# Editing a nanobody against a bacterial probable Fe(2+)-trafficking protein

The target is a probable Fe(2+)-trafficking protein from bacteria: MARMVHCVKLGREAEGLEKPPLKGEVGKRIFENVSKDAWRMWLEHSKMLINEYRLDLISEAGQRIWMTELDKYFFSGGTEAAQPPPDYVAPKDKQE

The starting nanobody, numbered sequentially along its chain, is: EVQLVESGGGLVQAGGSLRLSCVASGITYGLFNMAWYRQPPGNERDWVATIFLSDTWYADSVKGRFTVSRDNAKNTLYLQMNSLEPEDTATYYCWDELDDIWGQGTLVTVSS

In silico complex, binder last:
Amino acid sequence: MARMVHCVKLGREAEGLEKPPLKGEVGKRIFENVSKDAWRMWLEHSKMLINEYRLDLISEAGQRIWMTELDKYFFSGGTEAAQPPPDYVAPKDKQE
Amino acid sequence: EVQLVESGGGLVQAGGSLRLSCVASGITYGLFNMAWYRQPPGNERDWVATIFLSDTWYADSVKGRFTVSRDNAKNTLYLQMNSLEPEDTATYYCWDELDDIWGQGTLVTVSS
């Protein structure tokens, strides 16, 4: 029997994730409140953010932006569009 | 288009070690949200280890014995498997969570 959660993004009961997708309190919060479908929606959305901001997810600054946007996507409601912190420097794009 | 190819599997005696590789092509995001799964013969695919952003974590059954790592310069994900047990016998798969793409698998057989 699939595990069900009340998905904060979908506003209804839906199949939850099989395990927390991240370590720590953020992962637990997602596990308890976000459905499998909503998590996939976030992952697709996050690919657009990675491209738009040219996020370097190896860097701490890039990871911080990704995590901030995750929190906004599920838990903050309709805040302003995400922006990088003032000290974030995007990596140079490879020319193709 | 992302494609993943696992390698490094084979026959090894209990207590031995293997290192699996997962080479990615067509990657545009780097290997940030990646996982290893395994499918024992006649059983369902089980989660083994995850590397997500800067964090790694493991299933209880492999914790302390297996290490996941990546080399983004080579677009390669690794699974170092030490102290192998017969229960580790399975086909091992890498998974790219962002693209929802699986590799073809590489067979590991651990004999007693």

Every structure and effect on binding described here comes from computation, and none has been measured.

## The CDR loops and the target's helices

The binder's Glu97, in CDR3, hydrogen-bonds to the target's Trp39, makes a backbone hydrogen bond to Arg40 and rests against Leu43. What happens with Glu97 to Pro?

Result: The mutant ranks lower than the starting design, which remains the incumbent, and has no reliable pose. Proline lacks both a carboxylate and a backbone NH, so it probably cannot sustain those bonds.

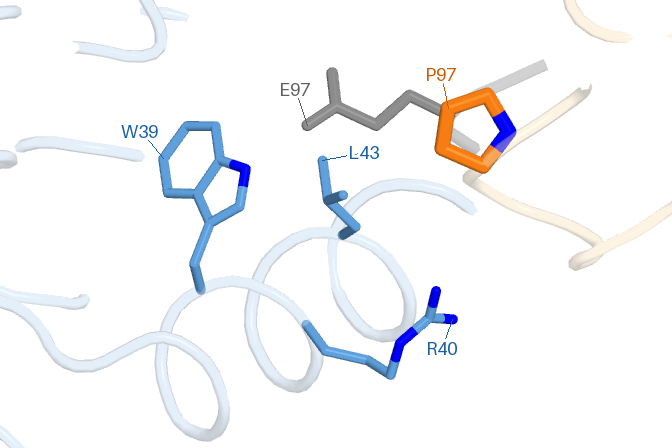
Glu97 to Pro is shown near Trp39, Arg40 and Leu43, with the old side chain gray, the new one orange and target residues blue. Each close-up shows one of several predicted models, with close polar atoms joined by dashes; some don't hold up in repeat predictions, and the text doesn't count them.

In CDR2, Phe52 lies against the target's Leu22 and Trp66. How does the larger ring of Phe52 to Trp fare?

Result: It ranks about level, and the incumbent stays. Tryptophan keeps both partners and reaches Met67, so this hydrophobic patch seems to accept a bigger aromatic without rewarding it.

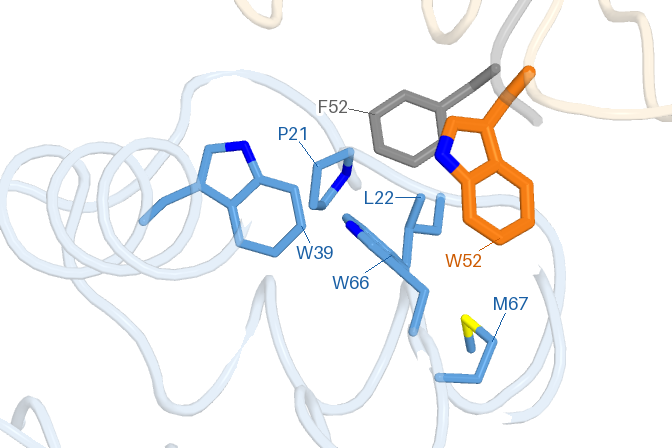
Phe52 to Trp is shown with the target's Pro21, Leu22, Trp39, Trp66 and Met67.

Phe32, in CDR1, touches the target's Leu57 and Ile58, while Glu97 engages Trp39, Arg40 and Leu43. What follows from Phe32 to Tyr with Glu97 to Arg?

Result: The pair ranks lower and cannot be placed confidently. A positive charge near the target's Arg40 is a plausible cause, but the added hydroxyl near hydrophobic residues could also contribute.

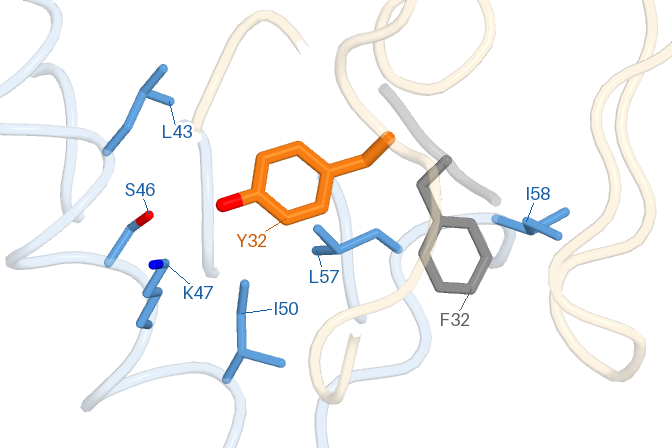
Phe32 to Tyr is shown near the target's Ile50, Leu57 and Ile58.

Asn33, in CDR1, only grazes the target's Leu43 and Trp66. What if Asn33 to Ile accompanies Glu97 to Lys, at the position bonded to Trp39 and Arg40?

Result: This mutant also ranks lower, with an uncertain pose. Every replacement of Glu97 so far removes its carboxylate, which suggests a shared cause, though the isoleucine's own effect is unknown.

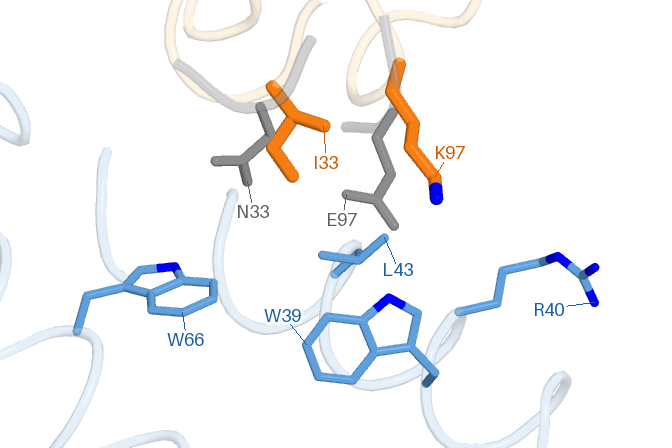
Asn33 to Ile and Glu97 to Lys are shown with the target's Trp39, Arg40, Leu43 and Trp66.

Further along CDR3, Asp100 sits against the target's Arg40. What does reversing its charge with Asp100 to Arg do?

Result: The mutant ranks below the incumbent, and no dependable pose emerges. Although the aspartate forms no salt bridge in the model, its negative charge probably suits Arg40, which would repel another arginine.

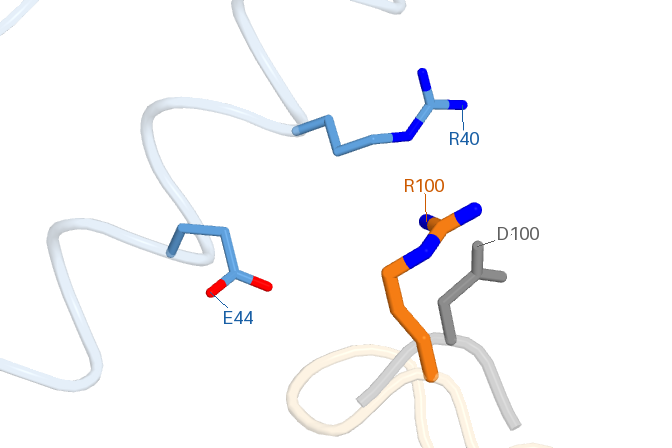
Asp100 to Arg is shown beside the target's Arg40 and Glu44.

The ring of Tyr29, in CDR1, leans on the target's Lys47 and Ile50. Where does Tyr29 to Gln rank?

Result: About even with the incumbent, which stays. Glutamine holds on to Ile50 alone. Elsewhere, the binder's Trp57 loses touch with Pro21, and its Leu98 loses a backbone hydrogen bond to Lys47. An aromatic ring appears dispensable at position 29.

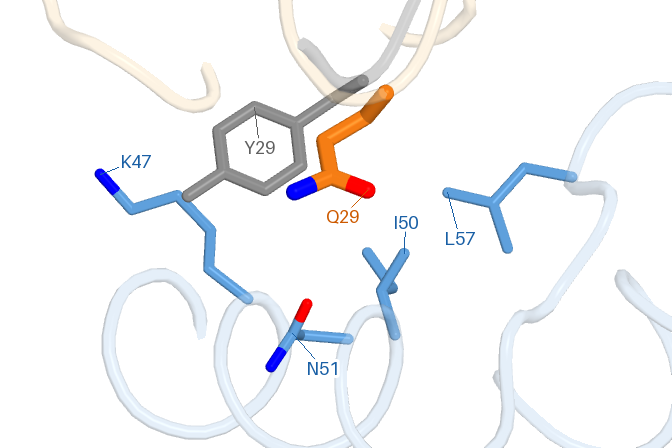
Tyr29 to Gln is shown with the target's Lys47, Ile50, Asn51 and Leu57.

In CDR3, Leu98 contacts the target's Leu43 and Lys47, with a backbone hydrogen bond to the latter, and Asp99 forms a salt bridge with the same lysine. What comes of Leu98 to Asp with Asp99 to Trp?

Result: The mutant ranks far lower and has no trustworthy pose. Moving the acid by one position puts charge where a hydrophobic side chain met Leu43 and removes the existing salt bridge. Either could be responsible.

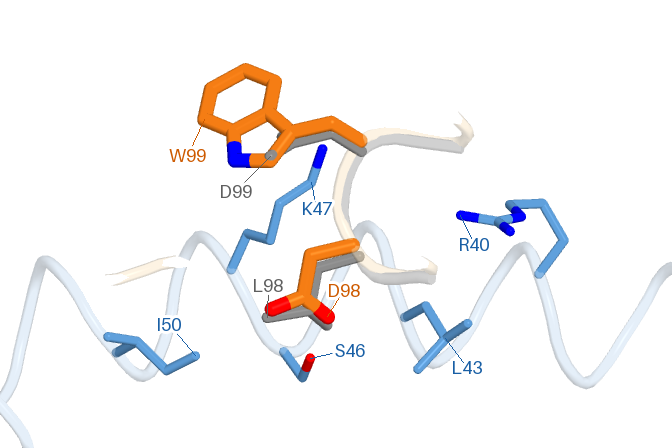
Leu98 to Asp and Asp99 to Trp are laid onto the earlier design's pose, near the target's Arg40, Leu43 and Lys47.

## CDR2, CDR3 and the target's Lys19 to Lys23 loop

The binder's Trp57, in CDR2, covers the target's Pro21, Leu22 and Lys23. What is the effect of Trp57 to Glu?

Result: The ranking is essentially unchanged, and the edit is not kept. Glutamate makes no lasting contact with the target. Either the large ring contributes little, or a negative charge near the loop's lysines offsets its loss.

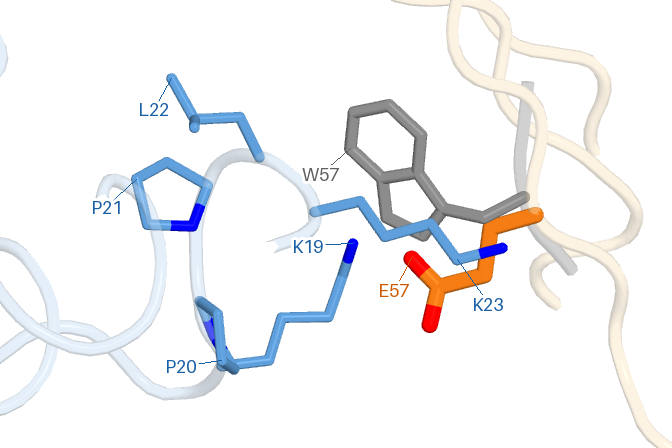
Trp57 to Glu is shown beside the target's loop from Lys19 to Lys23.

Back in CDR3, Asp100 still rests on the target's Arg40. How does an uncharged replacement, Asp100 to Pro, compare?

Result: It ranks lower, without a confident placement. Both replacements here remove the acid beside Arg40, which supports a role for that charge, although proline may also distort the loop.

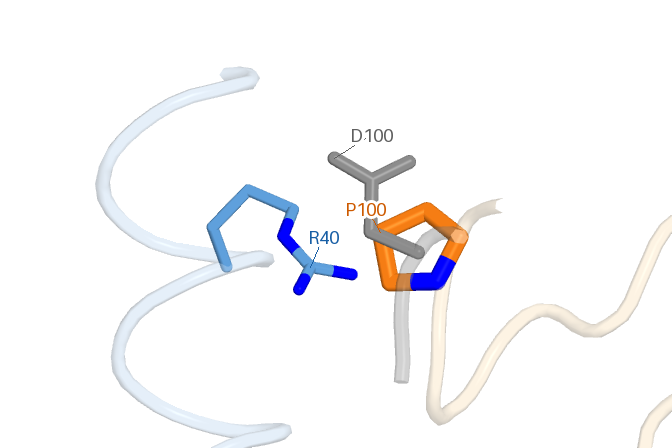
Asp100 to Pro is shown next to the target's Arg40.

Thr50, in CDR2, just brushes the target's Lys19. What does Thr50 to Val, which swaps a hydroxyl for a methyl, bring about?

Result: The mutant ties roughly with the incumbent and is set aside. Valine has a similar shape and the same faint contact, so the hydroxyl seems unimportant.

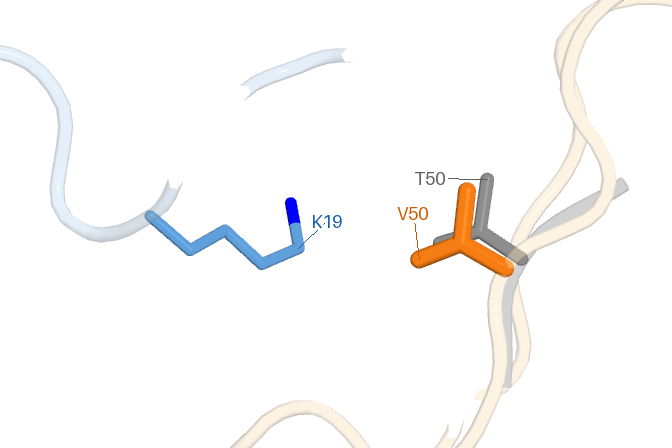
Thr50 to Val is shown near the target's Lys19.

Asp55, in CDR2, touches the target's Lys23, and Leu98 lies against Leu43 and Lys47. How do Asp55 to Gln and Leu98 to Met perform together?

Result: This mutant ranks higher and becomes the incumbent, carrying both edits forward. Gln55 contacts Leu22 and Lys23 and hydrogen-bonds to the backbone of Lys23. Met98 retains the packing and backbone bond with Lys47 but loses Leu43. Glutamine's longer reach and amide donor offer a plausible explanation, but neither edit is tested alone.

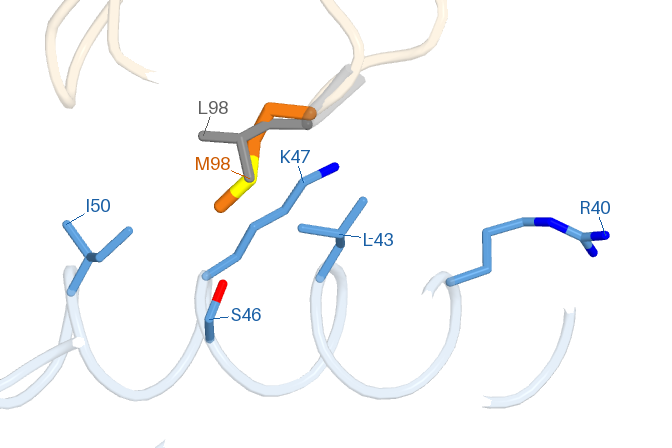
Leu98 to Met is shown with the target's Arg40, Leu43, Ser46, Lys47 and Ile50.

In this incumbent, the binder's Trp57 rests on the target's Leu22 and Lys23. What about Trp57 to Asp?

Result: It ranks higher, and Asp57 joins the incumbent. The aspartate touches only Lys23, where its charge may be favorable even without a modelled salt bridge. Glutamate earlier made no difference, so charge alone is an incomplete explanation. The shorter side chain or the new neighbor Gln55 may matter.

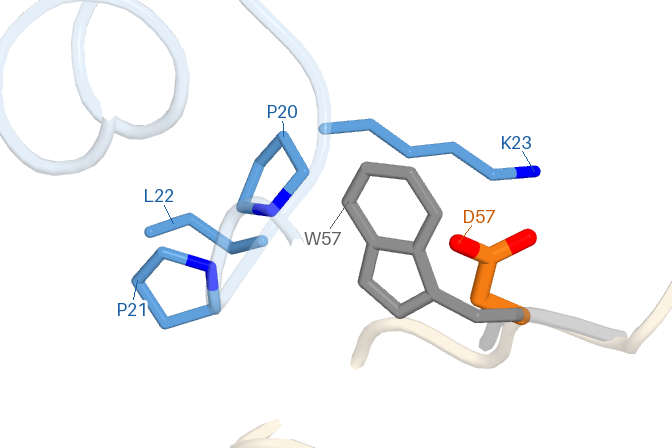
Trp57 to Asp is shown with the target's Pro20, Pro21, Leu22 and Lys23.

## The surface around the target's Trp66

The binder's Phe32 now touches the target's Leu57, while Leu53, in CDR2, nestles against Gln63, Trp66 and Met67. What do Phe32 to Tyr and Leu53 to Phe do together?

Result: The mutant ranks lower. Tyr32 keeps Leu57, but Phe53 lets go of Met67. The binder's Phe52 also loses Trp39, and Gln55 loses Leu22. The larger ring at 53 may displace CDR2, though Tyr32, now present in two lower-ranking mutants, could share the blame.

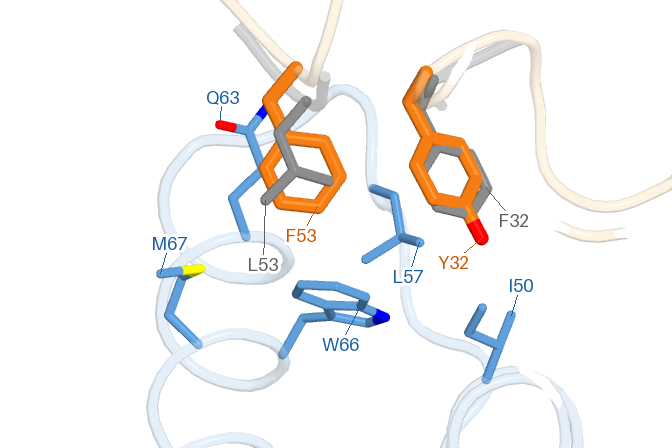
Phe32 to Tyr and Leu53 to Phe are shown with the target's Ile50, Leu57, Gln63, Trp66 and Met67.

In the incumbent, Phe52 sits among the target's Pro21, Leu22, Trp39 and Trp66, and Glu97 keeps its bonds to Trp39 and Arg40. What is the outcome of Phe52 to Lys with Glu97 to Asp?

Result: The pair ranks far lower, and its pose is unresolved. Lysine brings charge into a hydrophobic patch, while aspartate keeps the acid but may fall short of Trp39. Their effects cannot be separated.

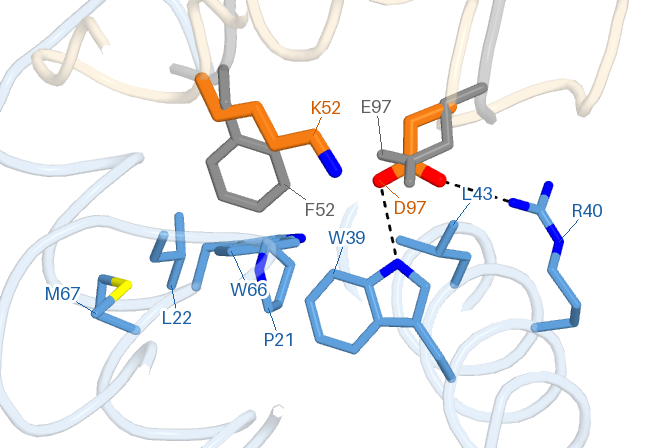
Phe52 to Lys and Glu97 to Asp are shown with the target's Pro21, Leu22, Trp39, Arg40, Leu43 and Trp66.

Ser54, in CDR2, hydrogen-bonds to the target's Gln63. What difference does the extra methyl of Ser54 to Thr make?

Result: The mutant ranks lower. Threonine loses the bond and hardly reaches Gln63. It still has a hydroxyl, but branching probably hinders the orientation that serine can adopt.

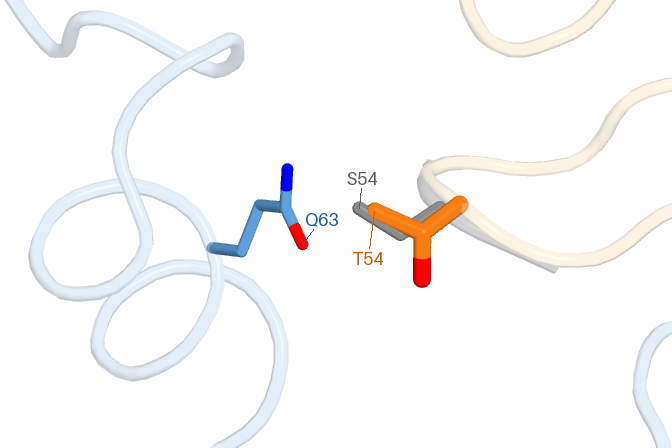
Ser54 to Thr is shown beside the target's Gln63.

Tyr29 now contacts the target's Ile50, and Phe52 spans Pro21, Leu22, Trp39 and Trp66. How does Tyr29 to Trp with Phe52 to Glu turn out?

Result: It ranks below the incumbent. Trp29 spreads over Lys47, Ile50 and Asn51, but Glu52 retains only Pro21, and the binder's Gln55 slips off Leu22. The loss of hydrophobic packing at 52 likely outweighs anything gained at 29, though the pairing leaves this unproven.

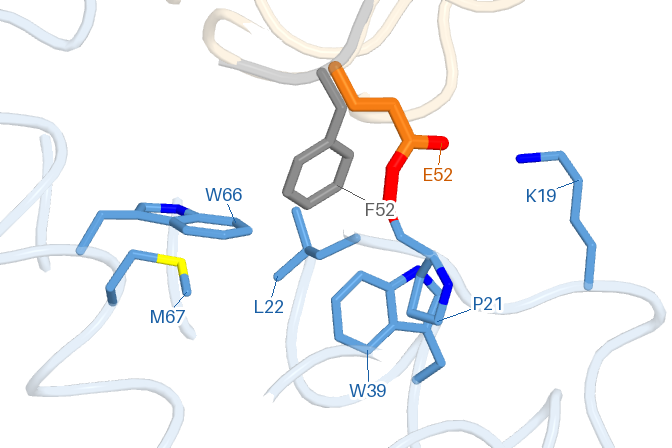
Phe52 to Glu is shown with the target's Pro21, Leu22, Trp39, Trp66 and Met67.

What if the same ring, which touches both Trp39 and Trp66 of the target, gives way to a neutral amide through Phe52 to Asn alone?

Result: This mutant ranks lower too. Asparagine hydrogen-bonds to the backbone of Pro21 and touches Leu22, but leaves both tryptophans. The new bond apparently cannot repay the lost aromatic packing.

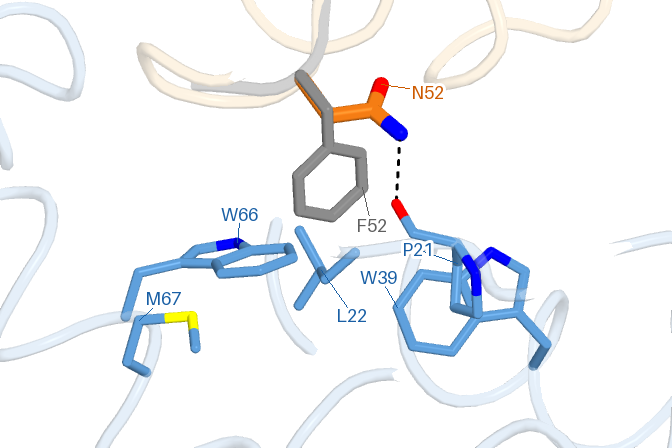
Phe52 to Asn is shown among the target's Pro21, Leu22, Trp39, Trp66 and Met67.

The binder's Asn33 still makes only glancing contact with the target's Leu43 and Trp66. What does Asn33 to Phe do?

Result: The mutant ranks far higher and takes over as the incumbent. Phe33 presses against the target's Leu57 and Trp66, probably filling hydrophobic space that asparagine left open. The gain comes even though Met98 loses its backbone bond to Lys47. The earlier Ile33 was paired with Lys97, so it says little about whether a ring is required.

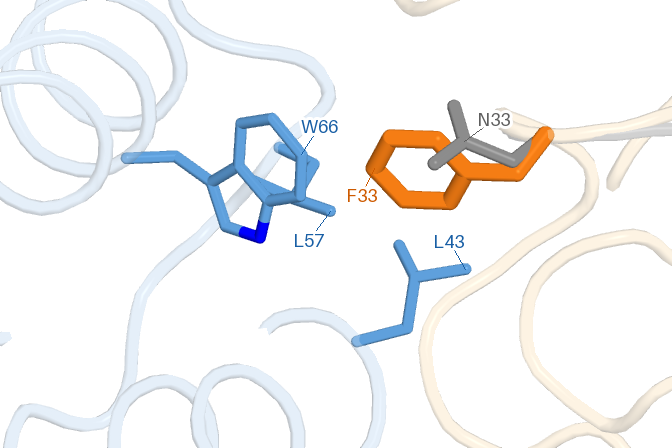
Asn33 to Phe is shown with the target's Leu43, Leu57 and Trp66.

With Phe33 in place, Phe52 continues to contact the target's Pro21, Leu22, Trp39 and Trp66. How does a small hydrophobic side chain, Phe52 to Val, compare?

Result: It ranks far lower, and Phe52 stays. Valine reaches only Leu22. Met98 regains its backbone bond to Lys47, while the binder's Asp100 loses Arg40. Hydrophobicity alone seems insufficient, since only phenylalanine and tryptophan hold their rank at this position.

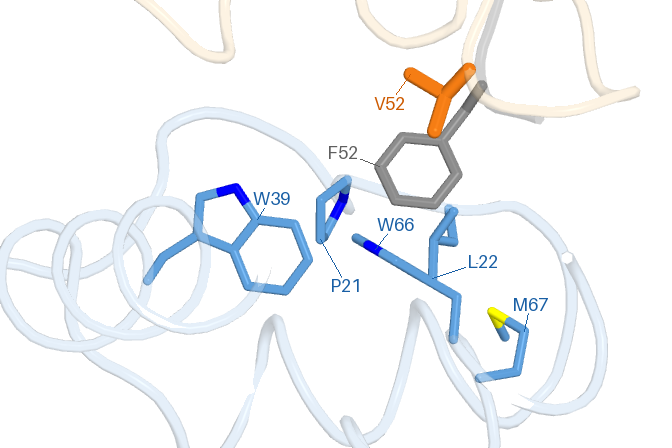
Phe52 to Val is shown against the target's Pro21, Leu22, Trp39, Trp66 and Met67.

## The interface as a whole

The best design carries Asn33 to Phe, Asp55 to Gln, Trp57 to Asp and Leu98 to Met. It ranks far higher than the start, and its interface is predicted with confidence.

Its sequence is: EVQLVESGGGLVQAGGSLRLSCVASGITYGLFFMAWYRQPPGNERDWVATIFLSQTDYADSVKGRFTVSRDNAKNTLYLQMNSLEPEDTATYYCWDEMDDIWGQGTLVTVSS

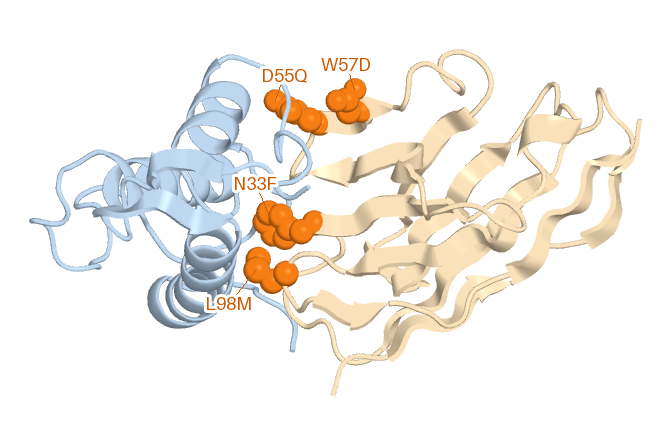
The final complex is shown with the target pale blue, the binder pale orange and the side chains that differ from the start as orange spheres.

What does this target want from a binder? The predictions favor large aromatic side chains around its Trp66: phenylalanine at binder position 33, reaching the target's Leu57, and phenylalanine or tryptophan at 52, reaching Leu22. The binder's Phe32 and Leu53 complete this hydrophobic surface, and the small Ser54 supplies a hydrogen bond to Gln63.

Along the helix carrying the target's Trp39, Arg40 and Lys47, the predictions favor keeping CDR3 acidic. The binder's Glu97 bonds to Trp39, Asp99 pairs with Lys47, and Asp100 lies against Arg40. Among them, Met98 packs against Leu43 and Lys47 in the final model and makes a backbone bond to Arg40. Beside the target's Lys23, the favored binder residues are Gln55, whose benefit is known only together with Met98, and the short acid Asp57. Binder positions 29 and 50 tolerate the modest edits tried alone there.

The predictions argue against small or charged side chains at binder position 52, threonine at 54, and proline or positive charge at 97 and 100. On the weaker evidence of paired edits, they also discourage tyrosine at 32, a ring at 53, a shorter acid at 97, and moving the acid from 99 to 98.